# Antibody recognition of a TrmB-domain protein

The target was a transcription regulator TrmB N-terminal domain-containing protein from Natrialbaceae, possibly a single domain of it. The binder was an antibody Fv.

Target sequence: MASQSPQGIDVSIPAGLDSAQAKLVYLYVAASGTATPERLCDDLSVKKGTVLSITSTLRDRGHLERTDSGFRLA

Starting design: VH: QVQLVQSGSEVKKPGASVTVSCKASGYTFTDRQIHWVRQAPGQGLEWIGWITPRVGMFNYGQKFEDRVSMTRETSISTAYMELRSLRSDDTAVYYCLTVDSPDGYGSAYWGQGTLVTVSS VL: DIQMTQSPSTLSASVGDRVTITCRASQTINNYLAWYQQKPGKAPNILIYKASNLANGVPARFSGGGSGTEFTLTISGLQPDDFATYYCQQHGSLLWTFGQGTKVEIK

This is the structural model for those sequences.
């Protein structure tokens, strides 16, 4: 399981995120302000189908919202 | 044209820390992950972790989680790996590397390696 | 972690031989497997990516096969330059894992 304390980022991960990949997606969006599915794939090495599944789940749970420029924290 | 140039060899005592630097050129530094891999004398390759330079997020191998820190300075296109609480079995050549695509590695670019020797 | 097991650990062969190295993953990694060649004192060089694609500049005598959990690297017509150590590496998860290596020695 990957340890996450990214340099310059002070964000609490929501309870109930079960996978390391979901935690990374959430933290990346928190750090970048906004992220496209492509950026998430490129920078986290998470496969496209997994990114789409994770972002859908995070939106359903109220953690992310979709914008014209990608995803941001809800 | 992609090039990764690492800092010079180090000799350390047990309990010390070491930082290896990796300066990138020939591509946009923030576009690709930097991975760190080591190889003890006569042994195989061991993945340490990666950093994503755009945001500074990292992912470490379980063996190293409590002793390693990966950072970067984007203004000088340089990644850093610090390994703390050194032991003699940390003696190894440490490599940084990057790959040209998230879905495939048509090319992989390795630094020249940095020998870290840990001895009393 | 996904464990990668190579076989054999050491292989003795002659110039011109066809050699095959096997790599097994502890769980499916689909086709997210690379092969590297390393010579003493040098950094590894990539040979194969996505299980079967030849990396840039690599001779056609190298080929990769397999998917899921079982993978092979084949060298058809072994050359003097091919006596080296070979590693498989998975990137099907967030963590990279290397196999323990296969040394190909001159017989």
């Amino acid at each position: 399981m990957a340890s996450q304390s990214p340099q310059g980022i002070d964000v609490s991960i929501p309870a109930g995120l079960d996978s390391a990949q979901a935690k990374l997606v959430y933290l990346y969006v928190a750090a970048s302000g906004t992220a496209t599915p492509e950026r998430l794939c490129d920078d986290l090495s998470v496969k496209k189908g997994t990114v789409l599944s994770i972002t859908s789940t995070l939106r359903d749970r109220g953690h992310l919202e979709r914008t014209d420029s990608g995803f941001r924290l809800a | 044209q992609v090039q990764l140039v690492q800092s010079g060899s180090e000799v350390k005592k047990p309990g010390a820390s070491v930082t290896v630097s990796c300066k990138a050129s020939g591509y946009t530094f923030t576009d690709r992950q930097i991975h760190w891999v080591r190889q003890a004398p006569g042994q195989g390759l061991e993945w340490i972790g990666w950093i994503t330079p755009r945001v500074g997020m990292f992912n470490y191998g379980q063996k190293f989680e409590d002793r390693v820190s990966m950072t970067r300075e984007t203004s000088i296109s340089t990644a850093y790996m610090e390994l703390r609480s050194l032991r003699s079995d940390d003696t190894a050549v440490y490599y940084c590397l990057t790959v040209d695509s998230p879905d495939g590695y048509g090319s992989a670019y390795w630094g020249q390696g940095t020998l870290v020797t840990v001895s009393s | 972690d996904i464990q990668m097991t190579q076989s054999p650990s050491t292989l003795s062969a002659s110039v011109g031989d066809r050699v095959t190295i096997t790599c097994r993953a502890s769980q499916t990694i689909n086709n997210y497997l690379a092969w590297y060649q390393q010579k003493p004192g040098k950094a590894p060089n990539i040979l194969i990516y996505k299980a079967s694609n030849l990396a840039n500049g690599v001779p056609a005598r190298f080929s990769g096969g397999g998917s899921g959990t079982e993978f092979t690297l084949t060298i058809s017509g072994l050359q003097p330059d091919d006596f080296a150590t070979y590693y498989c590496q998975q990137h099907g998860s967030l963590l990279w894992t290397f196999g323990q290596g296969t040394k190909v020695e001159i017989k």

The site included a nonpolar helical surface around target A20, L24, L27, Y28 and L44. Beside it lay a polar edge bearing R39, D42, D43, S45 and K47, and the target's N-terminal loop. Numbering is sequential along each chain and follows no antibody convention.

Every structure and every effect on binding described here came from computation rather than experiment. Each trial modified the working design, meaning the best one up to that point.

## Trial 1: light-chain H91W

Light-chain H91, whose backbone hydrogen-bonded to target K47, became tryptophan. According to the prediction, the variant held the target less well, and it was set aside. W91 only grazed K47, suggesting that the larger ring disturbed the backbone's approach.

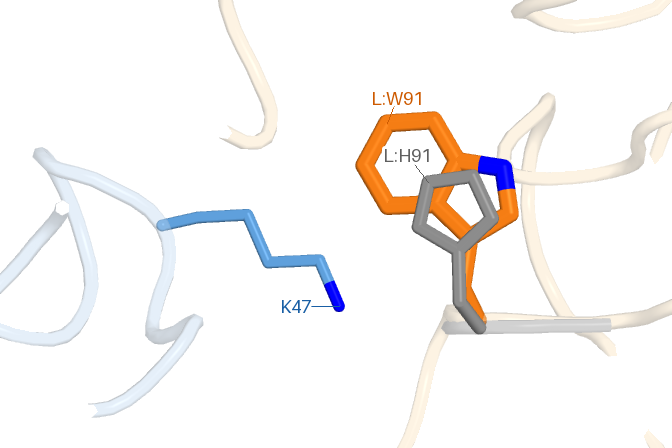
Light-chain H91W beside target K47, with the old side chain gray, the new one orange and the target blue. The close-ups each come from a single predicted structure, whose polar contacts are dashed; some don't hold up in repeat predictions, and the text doesn't count them.

## Trial 2: heavy-chain P102D

Aspartate replaced heavy-chain P102, which rested against target D42. Predicted binding was weaker than for the working design, so proline stayed. D102 made no lasting contact, plausibly because the two carboxylates repelled each other.

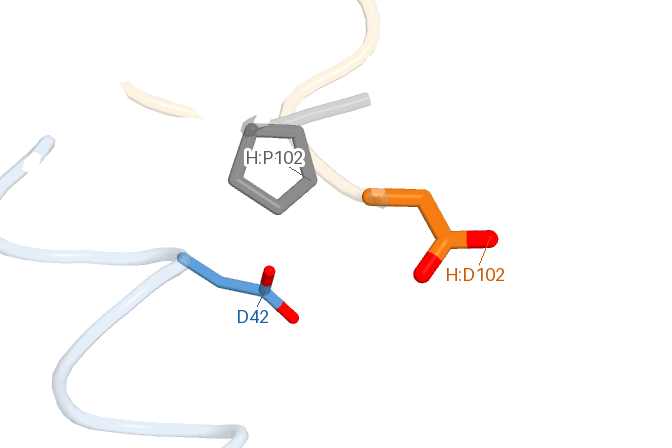
Heavy-chain P102D and target D42, with the old binder overlaid on the new pose.

## Trial 3: heavy-chain R54Q

Heavy-chain R54, which formed a salt bridge with target D43 and lay against the like-charged R39, became glutamine. The modelled complex was less tight, and arginine was retained. The antibody adopted a different pose, with Q54 against target L73, so the salt bridge may have helped set its orientation.

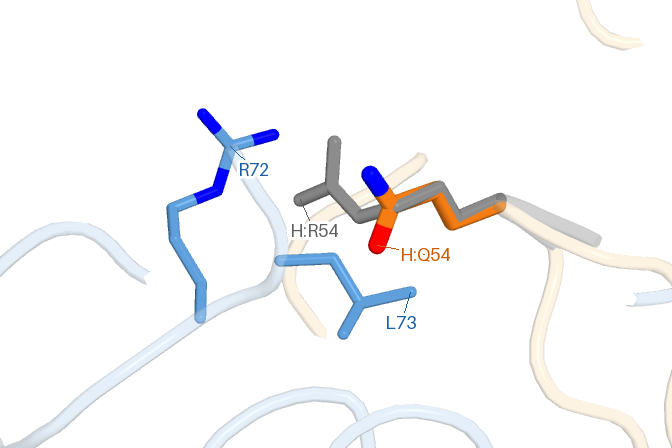
Heavy-chain R54Q and target R72 and L73, with the old binder overlaid on the new pose.

## Trial 4: heavy-chain N59Y

Heavy-chain N59, which only brushed target A2, became tyrosine. The variant was predicted to bind better and became the working design. Y59 met target A20 and L24, its ring probably covering nonpolar surface beyond asparagine's reach.

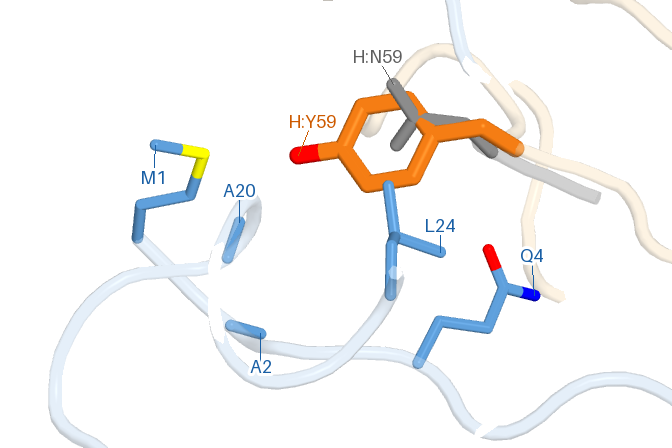
Heavy-chain N59Y with target M1, A2, Q4, A20 and L24.

## Trial 5: light-chain L94F

Phenylalanine replaced light-chain L94, which sat against target A20, Q21 and L24. The prediction indicated a firmer hold, and the substitution was carried forward. F94 kept those partners and added target S45. The broader contact apparently outweighed a lost hydrogen bond between heavy-chain T52 and the target D43 backbone.

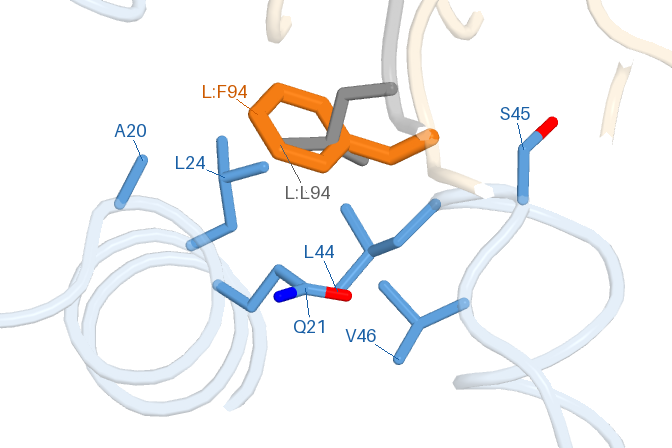
Light-chain L94F with target residues including A20, Q21, L24 and S45.

## Trial 6: heavy-chain T30K, Y59V and P102Q

Heavy-chain T30K, Y59V and P102Q were made together. In the working design, T30 grazed target D43, Y59 now contacted Q4 and L24, and P102 met D42. Computed binding fell far below that of the working design, and the set was discarded. No reliable pose emerged, so contacts could not explain the decline.

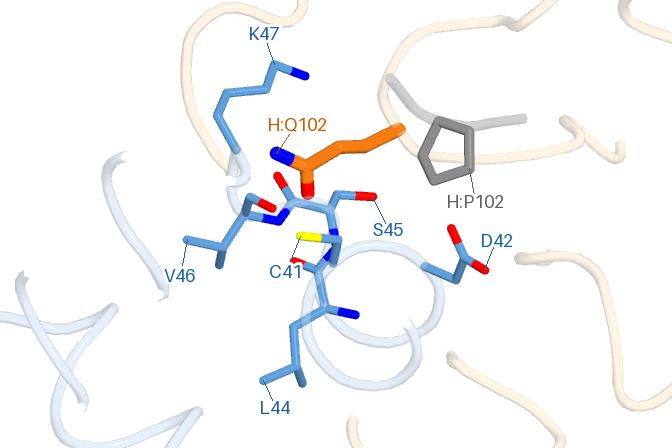
Heavy-chain P102Q near target D42, S45 and K47, with the variant overlaid on the earlier pose.

## Trial 7: heavy-chain R54M and V55I, light-chain F94V

Heavy-chain R54M replaced the partner of target D43, and V55I altered a contact with target Y28, A31 and S32. Light-chain F94V replaced the ring against target A20, Q21, L24 and S45. The complex was predicted to be far less tight, and none was kept. Its pose was uncertain, and no single substitution could be blamed.

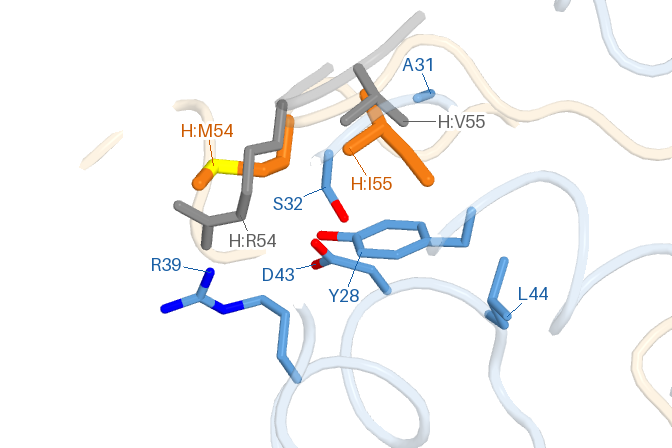
Heavy-chain V55I and R54M near target Y28, A31, R39 and D43, with the variant overlaid on the earlier pose.

## Trial 8: heavy-chain Q33P

Heavy-chain Q33, hydrogen-bonded to target S45 and the D43 backbone, became proline. The variant was expected to bind far worse and was dropped. P33 touched target D42 and D43 but made neither bond. The pose shifted, separating heavy-chain W50 from target L44 and light-chain F94 from target S45. Glutamine had probably helped align these neighbours.

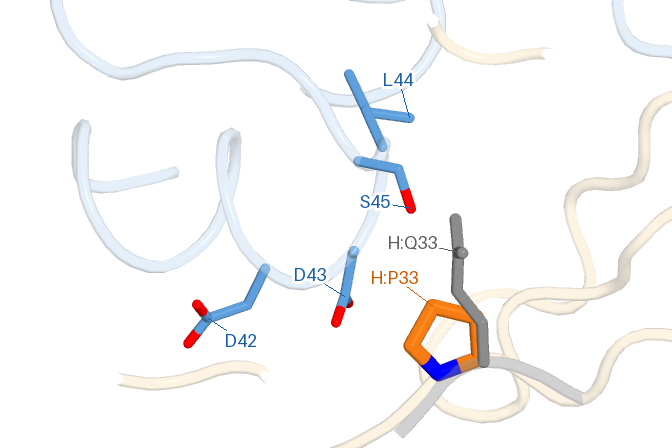
Heavy-chain Q33P with target D42, D43, L44 and S45.

## Trial 9: heavy-chain T30N and T52D, light-chain Y32W

Heavy-chain T30N and T52D changed residues that respectively grazed and rested on target D43, while light-chain Y32W changed the ring against target K47. The predicted hold was far poorer, and the working design stood.

In a different pose, the N30 backbone bonded to target R72, D52 brushed target G33, and W32 met target E38, R39 and D42, hydrogen-bonding to the last. Repulsion between D52 and target D43 may have contributed, but that substitution was never tested alone.

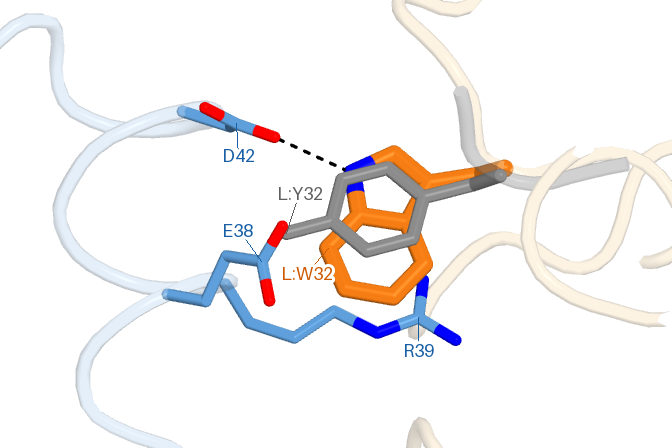
Light-chain Y32W and target E38, R39 and D42, with the old binder overlaid on the new pose.

## Trial 10: heavy-chain Y59H

Histidine replaced heavy-chain Y59, which contacted target Q4 and L24. Modelled binding strength was far lower, so tyrosine stayed. H59 found no steady partner, suggesting that a smaller, more polar ring could not fill the same space.

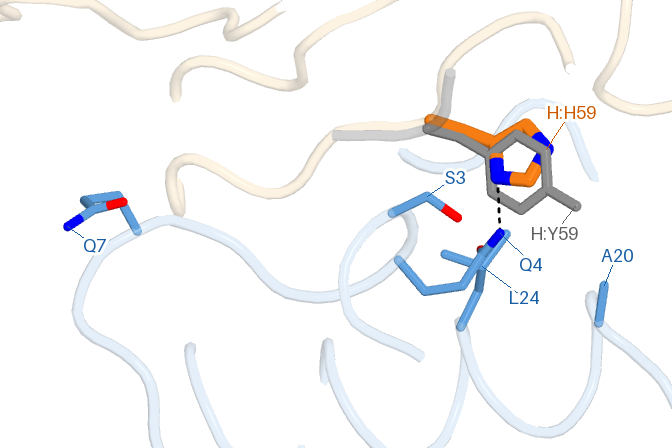
Heavy-chain Y59H with target S3, Q4, Q7, A20 and L24.

## Trial 11: heavy-chain F58S and P102A, light-chain L95I

Heavy-chain F58S and P102A were combined with light-chain L95I. F58 lay along target P6, Q7 and G8, P102 touched target D42, and L95 had no stable contact. The computed complex was tighter, and all three entered the working design.

S58 formed a backbone-to-backbone hydrogen bond with target Q7. A102 kept the D42 contact and bonded through its backbone to target K47, while I95 remained unengaged. Elsewhere in the heavy chain, T52 regained its bond to target D43, M57 reached target P6, and Y59 exchanged target L24 for S5. The added hydrogen bonds plausibly explained the gain, although no substitution could be credited individually.

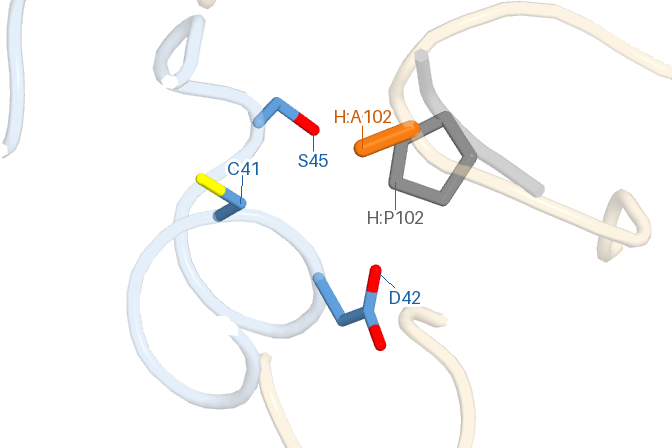
Heavy-chain P102A with target C41, D42 and S45.

## Trial 12: heavy-chain Q33N

Heavy-chain Q33, bridging the target D43 backbone and S45, was shortened to asparagine. The variant was predicted to bind worse and was not kept. N33 preserved the D43 bond but lost S45, probably because its amide fell one methylene short.

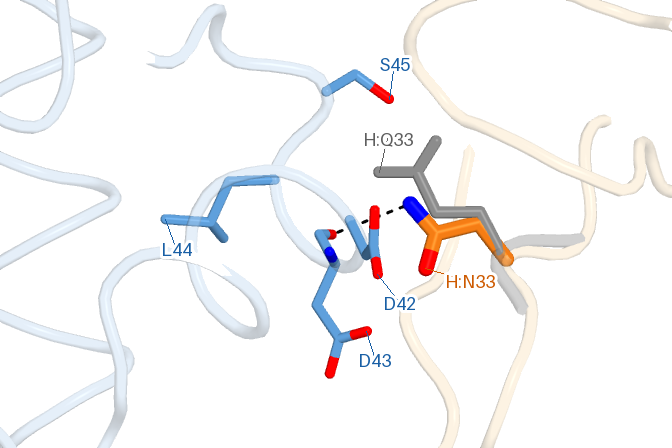
Heavy-chain Q33N with target D42, D43, L44 and S45.

## Trial 13: heavy-chain G56E

Glutamate replaced heavy-chain G56, which lightly touched target Q7, G8 and I9. According to the prediction, the hold weakened greatly, so glycine remained. No dependable pose was available to explain this, though the loop may have needed glycine's small size or backbone freedom.

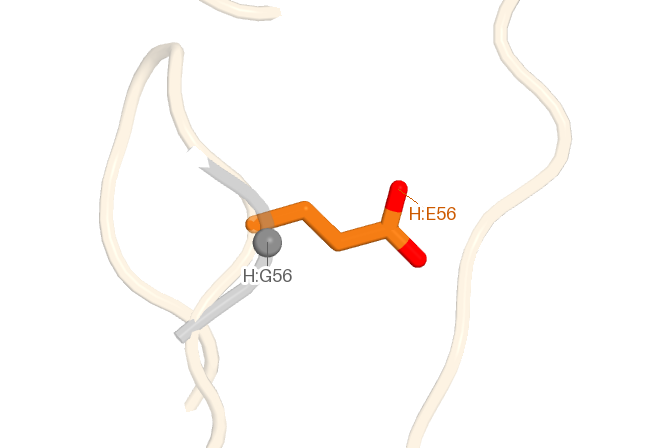
Heavy-chain G56E, with no target residue near enough to be drawn.

## Trial 14: heavy-chain Q33K

Heavy-chain Q33, the hydrogen-bond partner of target D43 and S45, became lysine. Computed binding was far weaker, and the substitution was rejected. K33 retained both bonds, yet heavy-chain W50 lost target L44, and heavy-chain T52 and light-chain H91 lost their bonds to target D43 and K47 respectively. Accommodating the longer, charged side chain apparently unsettled its surroundings.

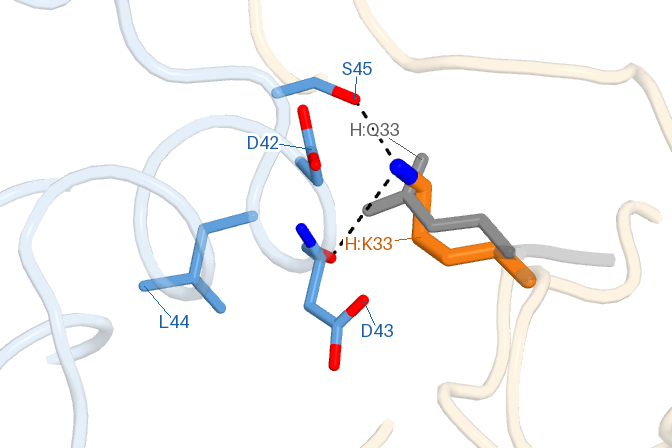
Heavy-chain Q33K with target D42, D43, L44 and S45.

## Trial 15: heavy-chain Y59N

Heavy-chain Y59, by now against target Q4, S5, P6 and A20, reverted to asparagine. The modelled complex was far less tight, and tyrosine was kept. N59 only skimmed target Q4, heavy-chain Q62 and E65 lost that same residue, and heavy-chain T52 lost its bond to target D43. The ring seemed to support contacts beyond its own.

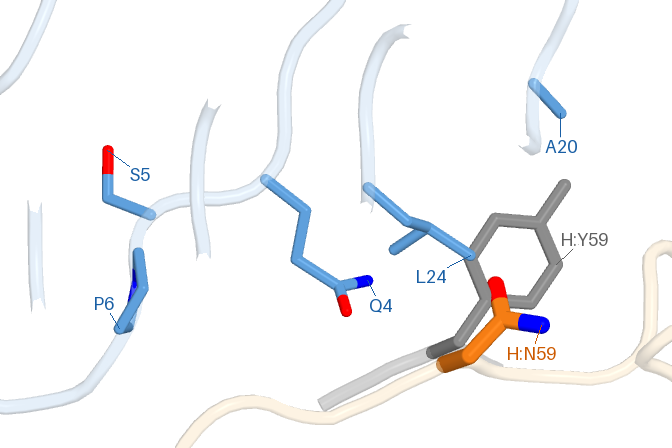
Heavy-chain Y59N with target Q4, S5, P6, A20 and L24.

## Trial 16: heavy-chain M57T

Threonine replaced heavy-chain M57, which nestled among target P6, I9, L24, L27, Y28 and L44. The variant was expected to bind far worse and was discarded. T57 made only glancing contacts, and neighbouring interactions with target D43, S45 and K47 disappeared. A short, branched side chain probably could not fill this hydrophobic pocket as flexible methionine did.

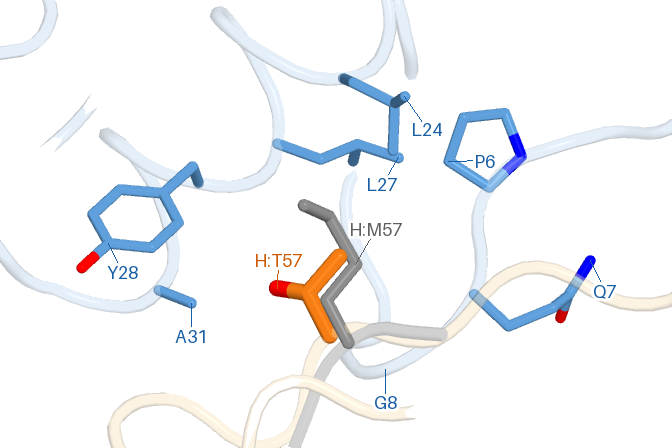
Heavy-chain M57T with target residues including P6, L24, L27 and Y28.

## Trial 17: heavy-chain W50L, R54M and S58T

Heavy-chain W50L, R54M and S58T were introduced together. W50 had covered target L24 and L44, R54 had paired with D43, and S58 had bonded to Q7. The prediction gave a far weaker hold, and the set was dropped. In a different pose, L50 had no steady partner, M54 grazed target R72 to A74, and T58 brushed target Q4 and P6. The reorientation echoed R54Q, although the three effects could not be separated.

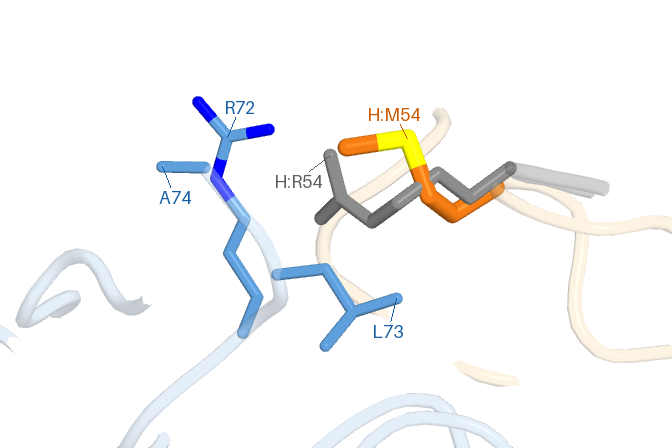
Heavy-chain R54M and target R72, L73 and A74, with the old binder overlaid on the new pose.

## Trial 18: light-chain Y32I

Light-chain Y32, which lay against target K47, became isoleucine. Predicted binding strength was lower, leaving the working design unchanged. I32 made no persistent contact, and light-chain H91 lost its backbone bond to K47. The flat ring had probably positioned the lysine for that bond.

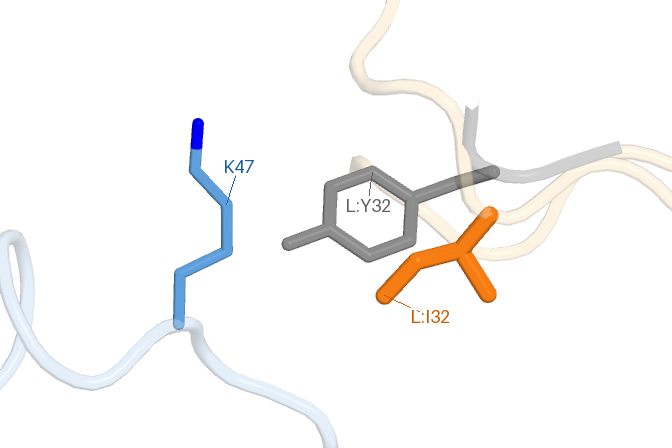
Light-chain Y32I with target K47.

## The final design

The best design came from trial 11 and was predicted to bind far better than the start. It carried heavy-chain F58S, N59Y and P102A with light-chain L94F and L95I, and its interface was modelled with confidence.

Final design: VH: QVQLVQSGSEVKKPGASVTVSCKASGYTFTDRQIHWVRQAPGQGLEWIGWITPRVGMSYYGQKFEDRVSMTRETSISTAYMELRSLRSDDTAVYYCLTVDSADGYGSAYWGQGTLVTVSS VL: DIQMTQSPSTLSASVGDRVTITCRASQTINNYLAWYQQKPGKAPNILIYKASNLANGVPARFSGGGSGTEFTLTISGLQPDDFATYYCQQHGSFIWTFGQGTKVEIK

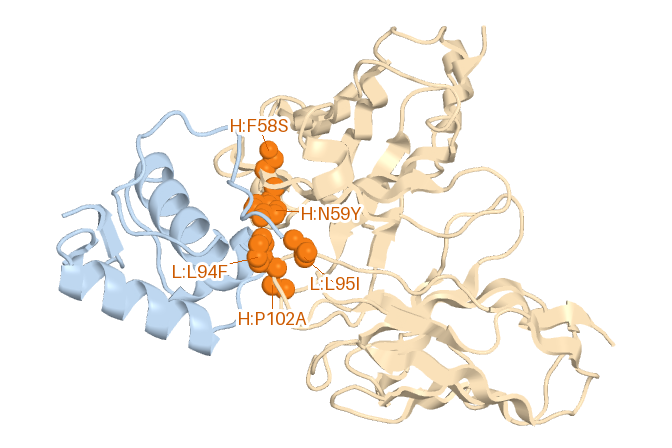
The final complex, with the target pale blue, the binder pale orange and side chains differing from the start as orange spheres.

## What the target asked of a binder

On the nonpolar surface around target L24 and the adjoining N-terminal loop, the predictions favored large side chains: methionine at heavy-chain 57, tyrosine at heavy-chain 59 and phenylalanine at light-chain 94. Heavy-chain W50 and V55 completed this patch, though neither was varied alone.

Along the polar edge, they favored matched reach and charge: glutamine at heavy-chain 33 to span target D43 and S45, and arginine at heavy-chain 54 to pair with D43, assisted by heavy-chain T52. Light-chain Y32 and H91 held target K47. Small residues at heavy-chain 58 and 102 made backbone hydrogen bonds, but were supported only as part of a combined change.

The predictions argued against shrinking heavy-chain 57 or 59, placing an acid beside target D42, or introducing glutamate at heavy-chain 56 or tryptophan at light-chain 91. They also disfavored replacing heavy-chain Q33, even with a residue that kept its hydrogen bonds.